# Designing a nanobody against bacteriohemerythrin

Target, bacteriohemerythrin from Desulfocurvus: MPRIEWNDSLKLGVAKLDKQHEKLVGLMNDLFDACTQGRGADVVEEAIFEAHDYIDYHFTSEQRLMEEYEYPDLGEHVDEHDDYIVQAADDFAVLREGAGDEAREVLERLTGWWVEHIGGPDRGLADFLRAQGLK

Starting nanobody, numbered sequentially along the chain: QVQLQESGGGLVQPGGSLRLSCAASGSIDSNTNFGWYRQTPGNQRELVATIYSYGLERYADSLKGRFTISRENAENTVYLQMNSLKPEDTAIYYCKYYTNRYYDDAAEYWGQGTQVTVSS

Predicted structure:
């Protein structure tokens, strides 16, 4: 399973979102490394809680921006966040149990979602925010 | 601005069970975390369990399988189910509420504690 390479193709042109997305990519890569390098259960657990904590912060920050600017697709965007959270909780549980062969599939799901979400729904949000004057 | 009220402590025999409750009131944020800590005389508070805003749970290694944290989101209440209690579980149990550390206004609050005593 590949690590996510942060690069300009992931930048959306809204500084707050770009900074948070770069941090998220770093945390997803840290989780990938913790699981694949055999670092031990304590290291995997800390990587999971670091990722969880920042995901929560990031989703809340985006939702507050969508509310502040009255983003038309807020409901659909929040639903996608909620769906990820439910799946991620199950995926984190699998990784915490020392998943063996399942770990690769779980890590791919956890990390791959971000590339598609940033490039799709979040780009739509960023385009809207820039049109409102947010840089 | 957050007040925490623990309840459910008391005296119990070894092997018994107790359920602690912690109700939060005041200016409650939606993305909040709760924890239970315990303290014996002369020692620092130690983590028992944390439950995060999205329901992820963390336990002290020595307590896994015996203690379960849960929360009721609509009521801003967190619970600690304690089973198979041992004399070494005797302590004051504190509820902790805290917001995400990445916010500028991150804060934490503690309850006054509830005594759990496991008699011999």
């Amino acid at each position: 399973m590949p690590r996510i390479e942060w690069n300009d193709s992931l930048k959306l042109g809204v500084a707050k979102l770009d900074k948070q997305h770069e941090k998220l990519v770093g945390l997803m890569n840290d989780l990938f490394d913790a699981c694949t390098q055999g670092r031990g259960a304590d290291v995997v657990e800390e990587a999971i809680f670091e990722a969880h904590d920042y995901i929560d912060y990031h989703f809340t920050s985006e939702q507050r921006l969508m509310e502040e600017y009255e983003y038309p697709d807020l409901g659909e965007h929040v639903d996608e966040h909620d769906d990820y959270i439910v799946q991620a909780a199950d995926d984190f549980a699998v990784l915490r149990e020392g998943a063996g062969d399942e770990a690769r599939e779980v890590l791919e799901r956890l990390t791959g979602w971000w590339v598609e979400h940033i490039g799709g729904p979040d780009r739509g949000l960023a385009d809207f925010l820039r049109a409102q004057g947010l840089k | 601005q957050v007040q925490l009220q623990e309840s459910g402590g008391g005296l119990v025999q070894p092997g018994g069970s107790l359920r602690l409750s912690c109700a939060a009131s005041g200016s409650i944020d939606s993305n909040t975390n709760f924890g239970w800590y315990r303290q014996t005389p002369g020692n620092q508070r130690e983590l028992v369990a944390t439950i995060y805003s999205y329901g992820l749970e963390r336990y002290a290694d020595s307590l896994k399988g015996r203690f379960t944290i849960s929360r009721e989101n609509a009521e801003n209440t967190v619970y600690l189910q304690m089973n198979s209690l041992k004399p070494e579980d005797t302590a004051i149990y504190y509820c902790k509420y805290y917001t995400n550390r990445y916010y500028d206004d991150a804060a934490e609050y503690w309850g006054q504690g509830t005594q759990v005593t496991v008699s011999s």

All structures and binding effects were computed, not measured.

## CDR2 and the surface around target Phe49

Trial 1 combined binder mutations L56Y, E57G, Y102S and Y103T, and predicted affinity was severely compromised relative to the starting design. Originally, binder Leu56 lay against target Phe49 and His52, and binder Glu57 made a backbone hydrogen bond to target Arg96. The two CDR3 tyrosines flanked target Tyr57. The variant could not be placed reliably, so no single mutation could be blamed.

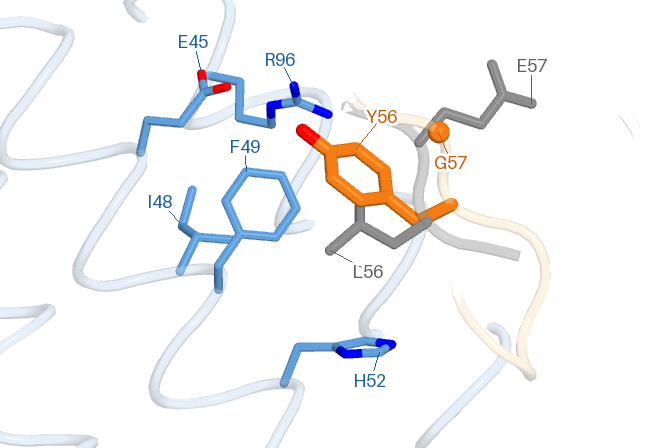
L56Y and E57G are overlaid on the earlier pose near target Phe49, His52 and Arg96, with old side chains gray, new ones orange and target residues blue. These views use one predicted model apiece and draw its polar contacts as dashes; the text follows the consensus of the predictions, so the two can differ.

In trial 2, L56T alone lost heavily on predicted binding against the current lead, still the starting design. Again no trustworthy pose emerged. Threonine is shorter and more polar than leucine, and probably could not cover the rings of target Phe49 and His52.

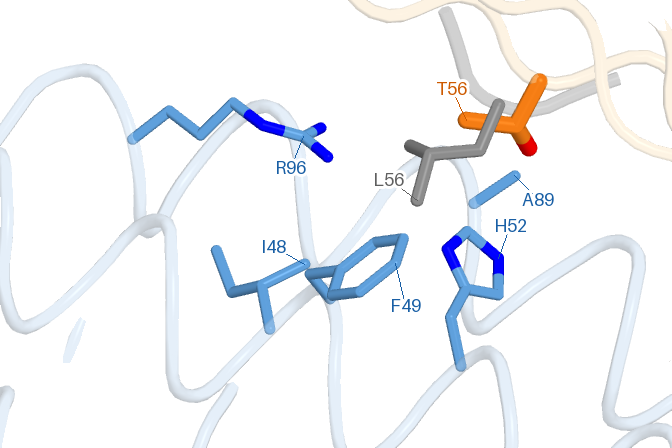
L56T is shown with target Ile48, Phe49 and His52.

Following E57F in trial 3, the target was predicted to be bound less well than by the current lead. The hydrogen bond to target Arg96 survived, since it used the backbone. Binder Tyr102 gained a hydrogen bond to target Glu50, while binder Asn100 left target Tyr57. These shifts did not clearly explain the decline.

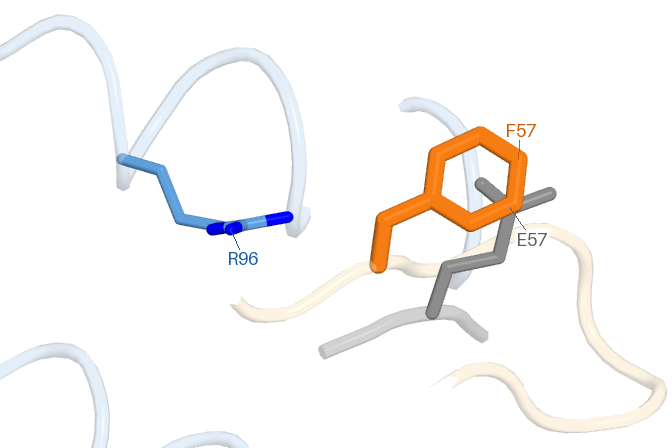
E57F is shown beside target Arg96.

## Target Asp56, Tyr57 and their neighbors

Trial 4 introduced S53R and Y54L, giving a complex that was predicted to be tighter than the current lead's. Binder Ser53 had hydrogen-bonded to target Asp56; arginine formed a salt bridge there and also hydrogen-bonded to target Thr60. Binder Leu54 kept the tyrosine's contacts with target Asp56 and Ile85 and added His52. Either charge pairing or better nonpolar fit could have helped, and both mutations were carried forward.

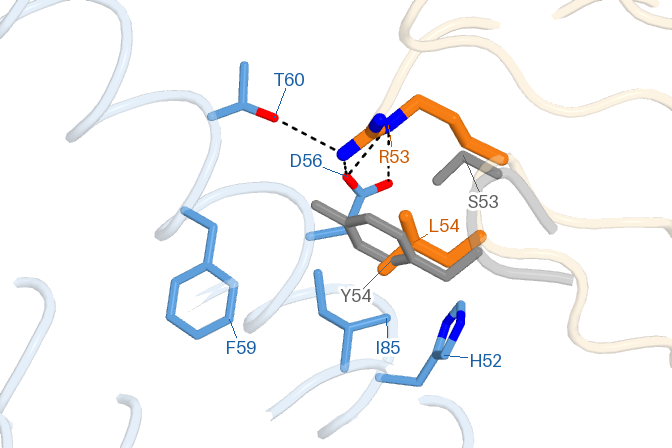
S53R and Y54L are shown with target His52, Asp56, Thr60 and Ile85.

For trial 5, with L54S, L56R, Y102K and Y103L, predicted affinity fell sharply below the current lead's. The model found no dependable pose. Binder Leu54, Leu56 and Tyr102 had all rested on target rings, and each became a small polar or charged residue. Losing Leu56 might have been enough, given trial 2.

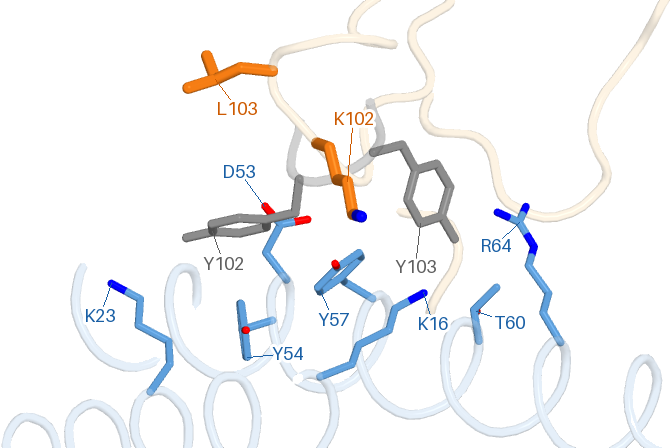
Y102K and Y103L are overlaid on the earlier pose near target Tyr54, Tyr57 and Thr60.

Trial 6 tested Y103L by itself, and it won on computed binding against the current lead. Leucine preserved the tyrosine's packing on target Tyr57 and Thr60 and also touched target Arg64. Binder Asp105 gained a salt bridge to that arginine, and binder Asn100 regained a hydrogen bond to target Asp56. The smaller side chain may have let CDR3 settle more favorably. This design became the current lead, showing that a damaging combination could hide a useful mutation.

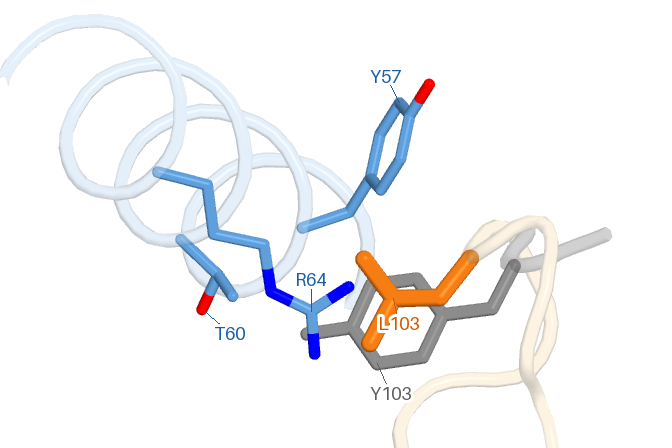
Y103L is shown with target Tyr57, Thr60 and Arg64.

## The acidic face and its margins

After E57L in trial 7, the target was expected to be bound about as well as by the current lead, which was retained. The backbone hydrogen bond to target Arg96 persisted, although binder Leu56 stopped touching that residue. Binder position 57 apparently did not need its negative charge.

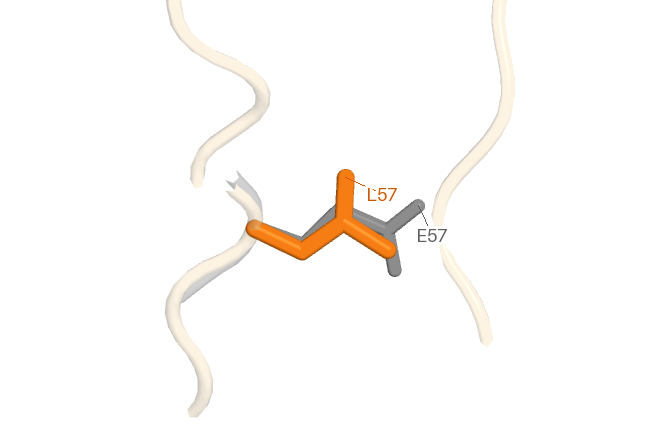
E57L is shown with no target residue close enough to be drawn.

With Y52E and R101K in trial 8, the complex was about equal in modelled strength to the current lead's, and neither mutation was kept. Binder Tyr52 had covered target Phe49 and His52; glutamate touched only His52 and sat near the like-charged target Asp53. Binder Arg101 had formed salt bridges to target Glu50 and Asp53, whereas lysine paired only with Glu50. New contacts from binder Tyr102 to those same acids may have offset the losses.

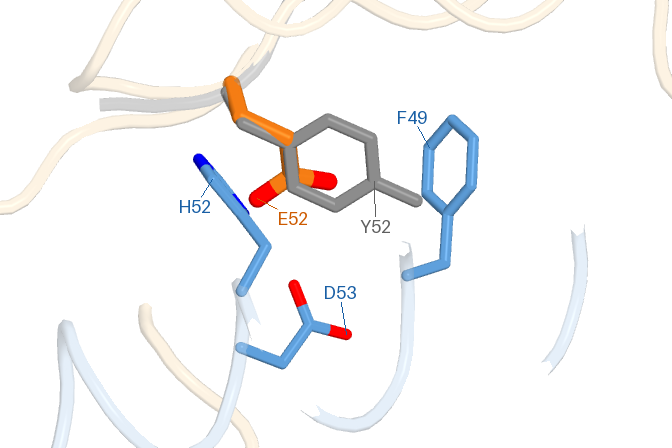
Y52E is shown with target Phe49, His52 and Asp53.

Trial 9 paired L54R with L103Q, and predicted affinity was reduced relative to the current lead. Binder Arg54 formed a salt bridge to target Asp56 and still touched Ile85, but gave up the leucine's packing on His52. Binder Gln103 only grazed target Tyr57, and the bridge from binder Asp105 to target Arg64 disappeared. An extra positive charge beside Asp56 thus did not guarantee a gain.

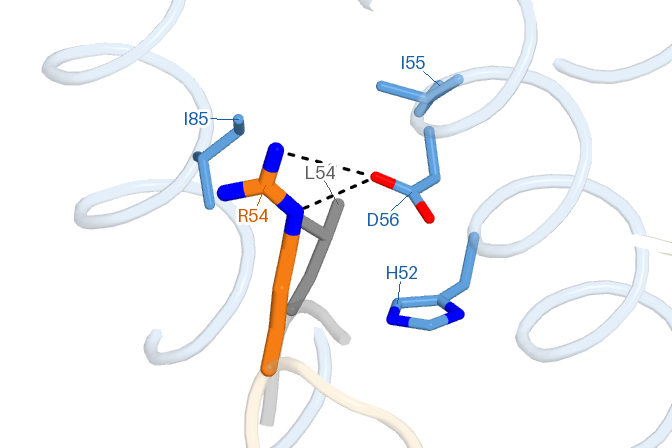
L54R is shown with target His52, Asp56 and Ile85.

In trial 10, R58M and Y102M lost to the current lead on predicted binding by a wide margin. Binder Arg58 had paired with target Glu46 and lain against Phe49; methionine could not form the salt bridge and merely brushed Phe49 and Arg96. Binder Met102 still packed on target Tyr54 and Tyr57, but without an aromatic ring. Binder Arg101 also lost its bridge to target Glu50. Weaker charge pairing and poorer ring packing were both plausible causes.

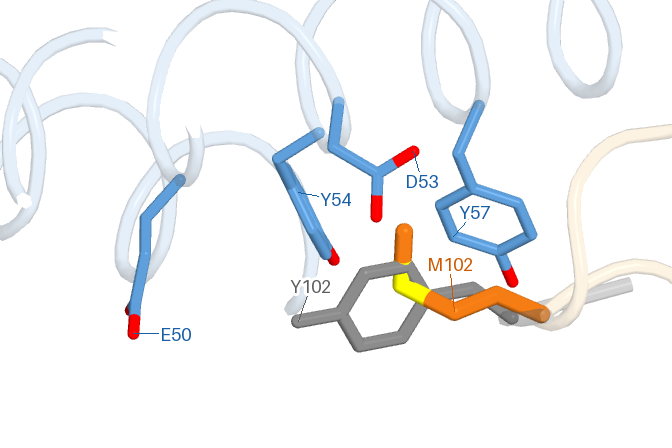
Y102M is shown with target Glu50, Asp53, Tyr54 and Tyr57.

Following I28V, Y52E, E57L and L103D in trial 11, the target was predicted to be bound better than by the current lead, and all four were carried forward. Binder Glu52 retained the tyrosine's packing on target Phe49 and His52 and added a hydrogen bond to His52, despite lying near target Asp53. Binder Arg101 gained a salt bridge to target Glu46 and packed along Glu50 and Asp53.

Elsewhere, binder residue 28 in CDR1 made no lasting contact before or after, and Leu57 kept the backbone bond to target Arg96. Binder Asp103 surrendered the leucine's packing, only skimming target Tyr57. The gain may have come from the new contacts of binder Glu52 and Arg101, but no mutation could be credited alone.

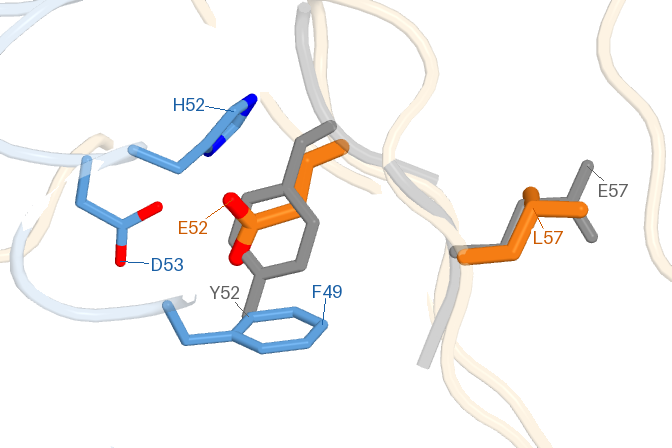
Y52E and E57L are shown with target Phe49, His52 and Asp53.

## Target Glu46, Glu50 and the ring pair Phe49 and His52

The complex bearing R53H and R101K in trial 12 was expected to be looser than the current lead's. Histidine, usually neutral, reduced binder Arg53's salt bridge with target Asp56 to a hydrogen bond. Binder Lys101 paired with target Glu50 but lost the bridges to Glu46 and Asp53. Arginine's broad guanidinium group can engage neighboring carboxylates together, which may have suited this acidic surface.

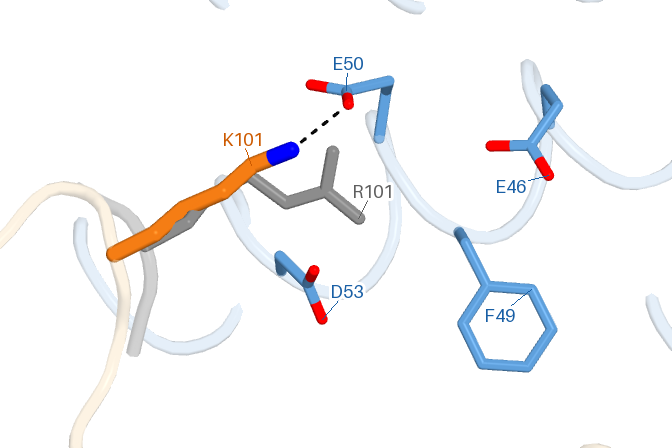
R101K is shown with target Glu46, Glu50 and Asp53.

Trial 13 made E52Y, L56Y, R58S and N100S, and predicted affinity was far below the current lead's. No credible pose was obtained. Binder Glu52, Leu56 and Arg58 had all touched target Phe49, so that patch was remodelled at once, and serine could not replace the salt bridge to target Glu46. Binder Asn100 had hydrogen-bonded to the backbone of target Asp53. The individual costs could not be separated.

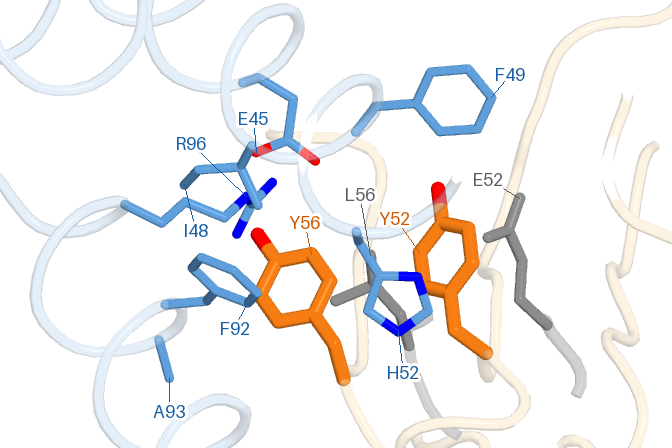
E52Y and L56Y are shown with target Phe49, His52 and Arg96.

Against the current lead, E52N and D103S in trial 14 lost on predicted binding. Binder Asn52 kept the hydrogen bond to target His52 and removed the like-charge pairing with Asp53, but no longer packed on Phe49 or His52. Binder Ser103, like the aspartate, scarcely met target Tyr57. Binder Arg101 lost its bridge to target Glu46. The lost contacts may have outweighed any relief from repulsion.

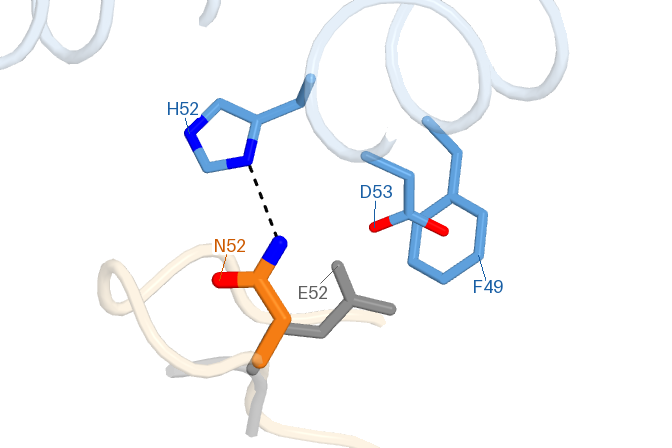
E52N is shown with target Phe49, His52 and Asp53.

With R58M and R101K in trial 15, the target was expected to be held less well than by the current lead. Binder Met58 still rested on target Phe49, and Lys101 again paired only with target Glu50. Neither bridged to target Glu46, as both arginines had, and added packing from binder Leu54 and Asn100 apparently did not compensate.

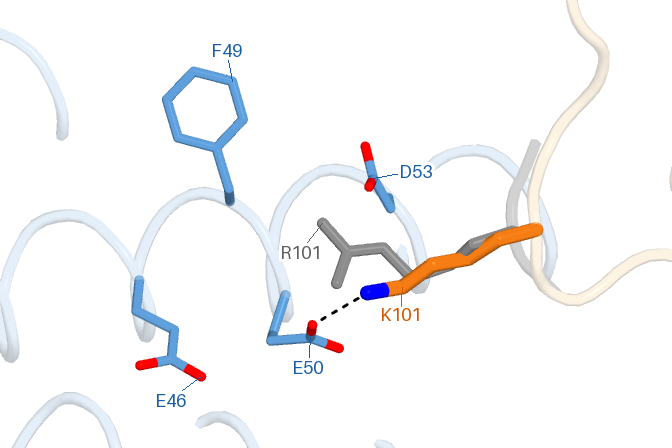
R101K is shown with target Glu46, Phe49, Glu50 and Asp53.

Trial 16 introduced L56W and L57F, and the complex was predicted to be much looser than the current lead's. Binder Trp56 touched target His52 but lost the leucine's contact with Phe49, while Phe57 kept the backbone bond to target Arg96. Binder Arg101 shifted from target Glu46 to Glu50. Tryptophan may have been too bulky, although phenylalanine at binder position 57 had also been unfavorable alone.

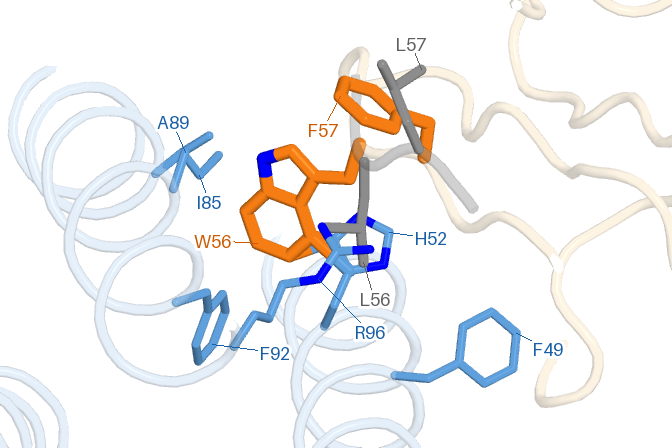
L56W and L57F are shown with target Phe49, His52 and Arg96.

For E52Y, L57I, R101K and D103Y in trial 17, predicted affinity was greatly diminished relative to the current lead. Binder Tyr52 packed on target Phe49 and His52 without the glutamate's hydrogen bond, and Ile57 preserved the backbone bond to target Arg96. Binder Lys101 traded the bridges to target Glu46 and Asp53 for Glu50. Binder Tyr103 packed on target Tyr57 and Thr60 and hydrogen-bonded to Thr60, without rescuing the design. The contacts did not fully explain so large a drop.

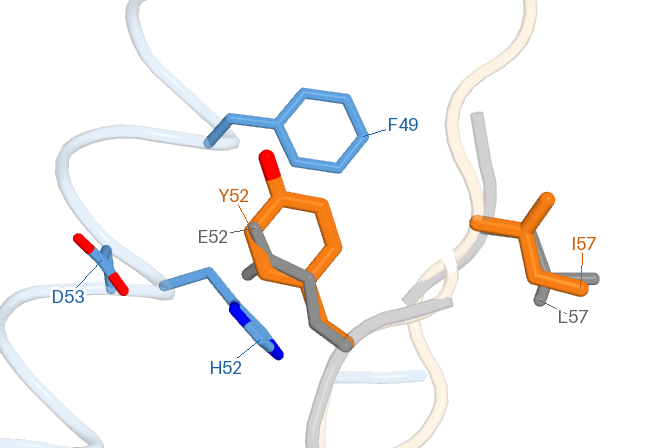
E52Y and L57I are shown with target Phe49, His52 and Asp53.

## The interface as a whole

The best design came from trial 11 and differed from the start by I28V, Y52E, S53R, Y54L, E57L and Y103D. It was predicted to bind far better than the starting nanobody, with a confidently modelled interface.

Final sequence: QVQLQESGGGLVQPGGSLRLSCAASGSVDSNTNFGWYRQTPGNQRELVATIERLGLLRYADSLKGRFTISRENAENTVYLQMNSLKPEDTAIYYCKYYTNRYDDDAAEYWGQGTQVTVSS

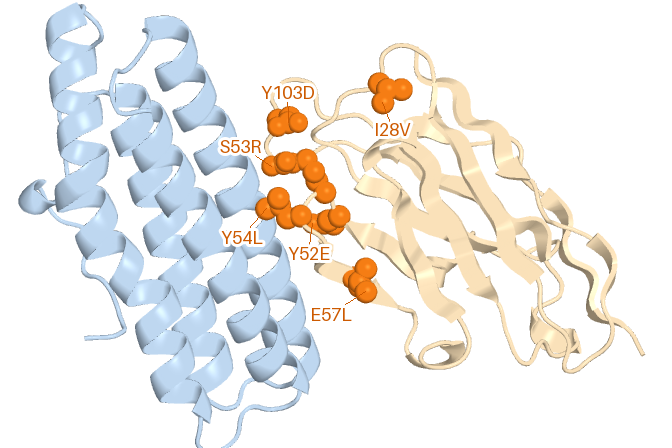
The final complex is shown with the target pale blue, the binder pale orange and side chains that differ from the start as orange spheres.

The predictions favored a compact nonpolar contact accompanied by arginines. Leucine at binder position 56 covered target Phe49 and His52, and every design that replaced it fared far worse. The best design also used binder Glu52 to pack and hydrogen-bond at target His52, Leu54 against target Ile85, and Tyr102 against target Tyr54 and Tyr57. Binder Asn100 and residue 57 supplied hydrogen bonds involving backbone atoms.

For the target's acids, the predictions favored arginine at binder position 53 for Asp56, at 58 for Glu46, and at 101 for Glu46 and Asp53, though these preferences came from combined mutations. Binder position 103 was more permissive: leucine beat tyrosine, and aspartate was accommodated with little contact. The changes to avoid, by these predictions, were replacing binder Leu56, placing phenylalanine at binder position 57, and trading the interface arginines for lysine or neutral residues.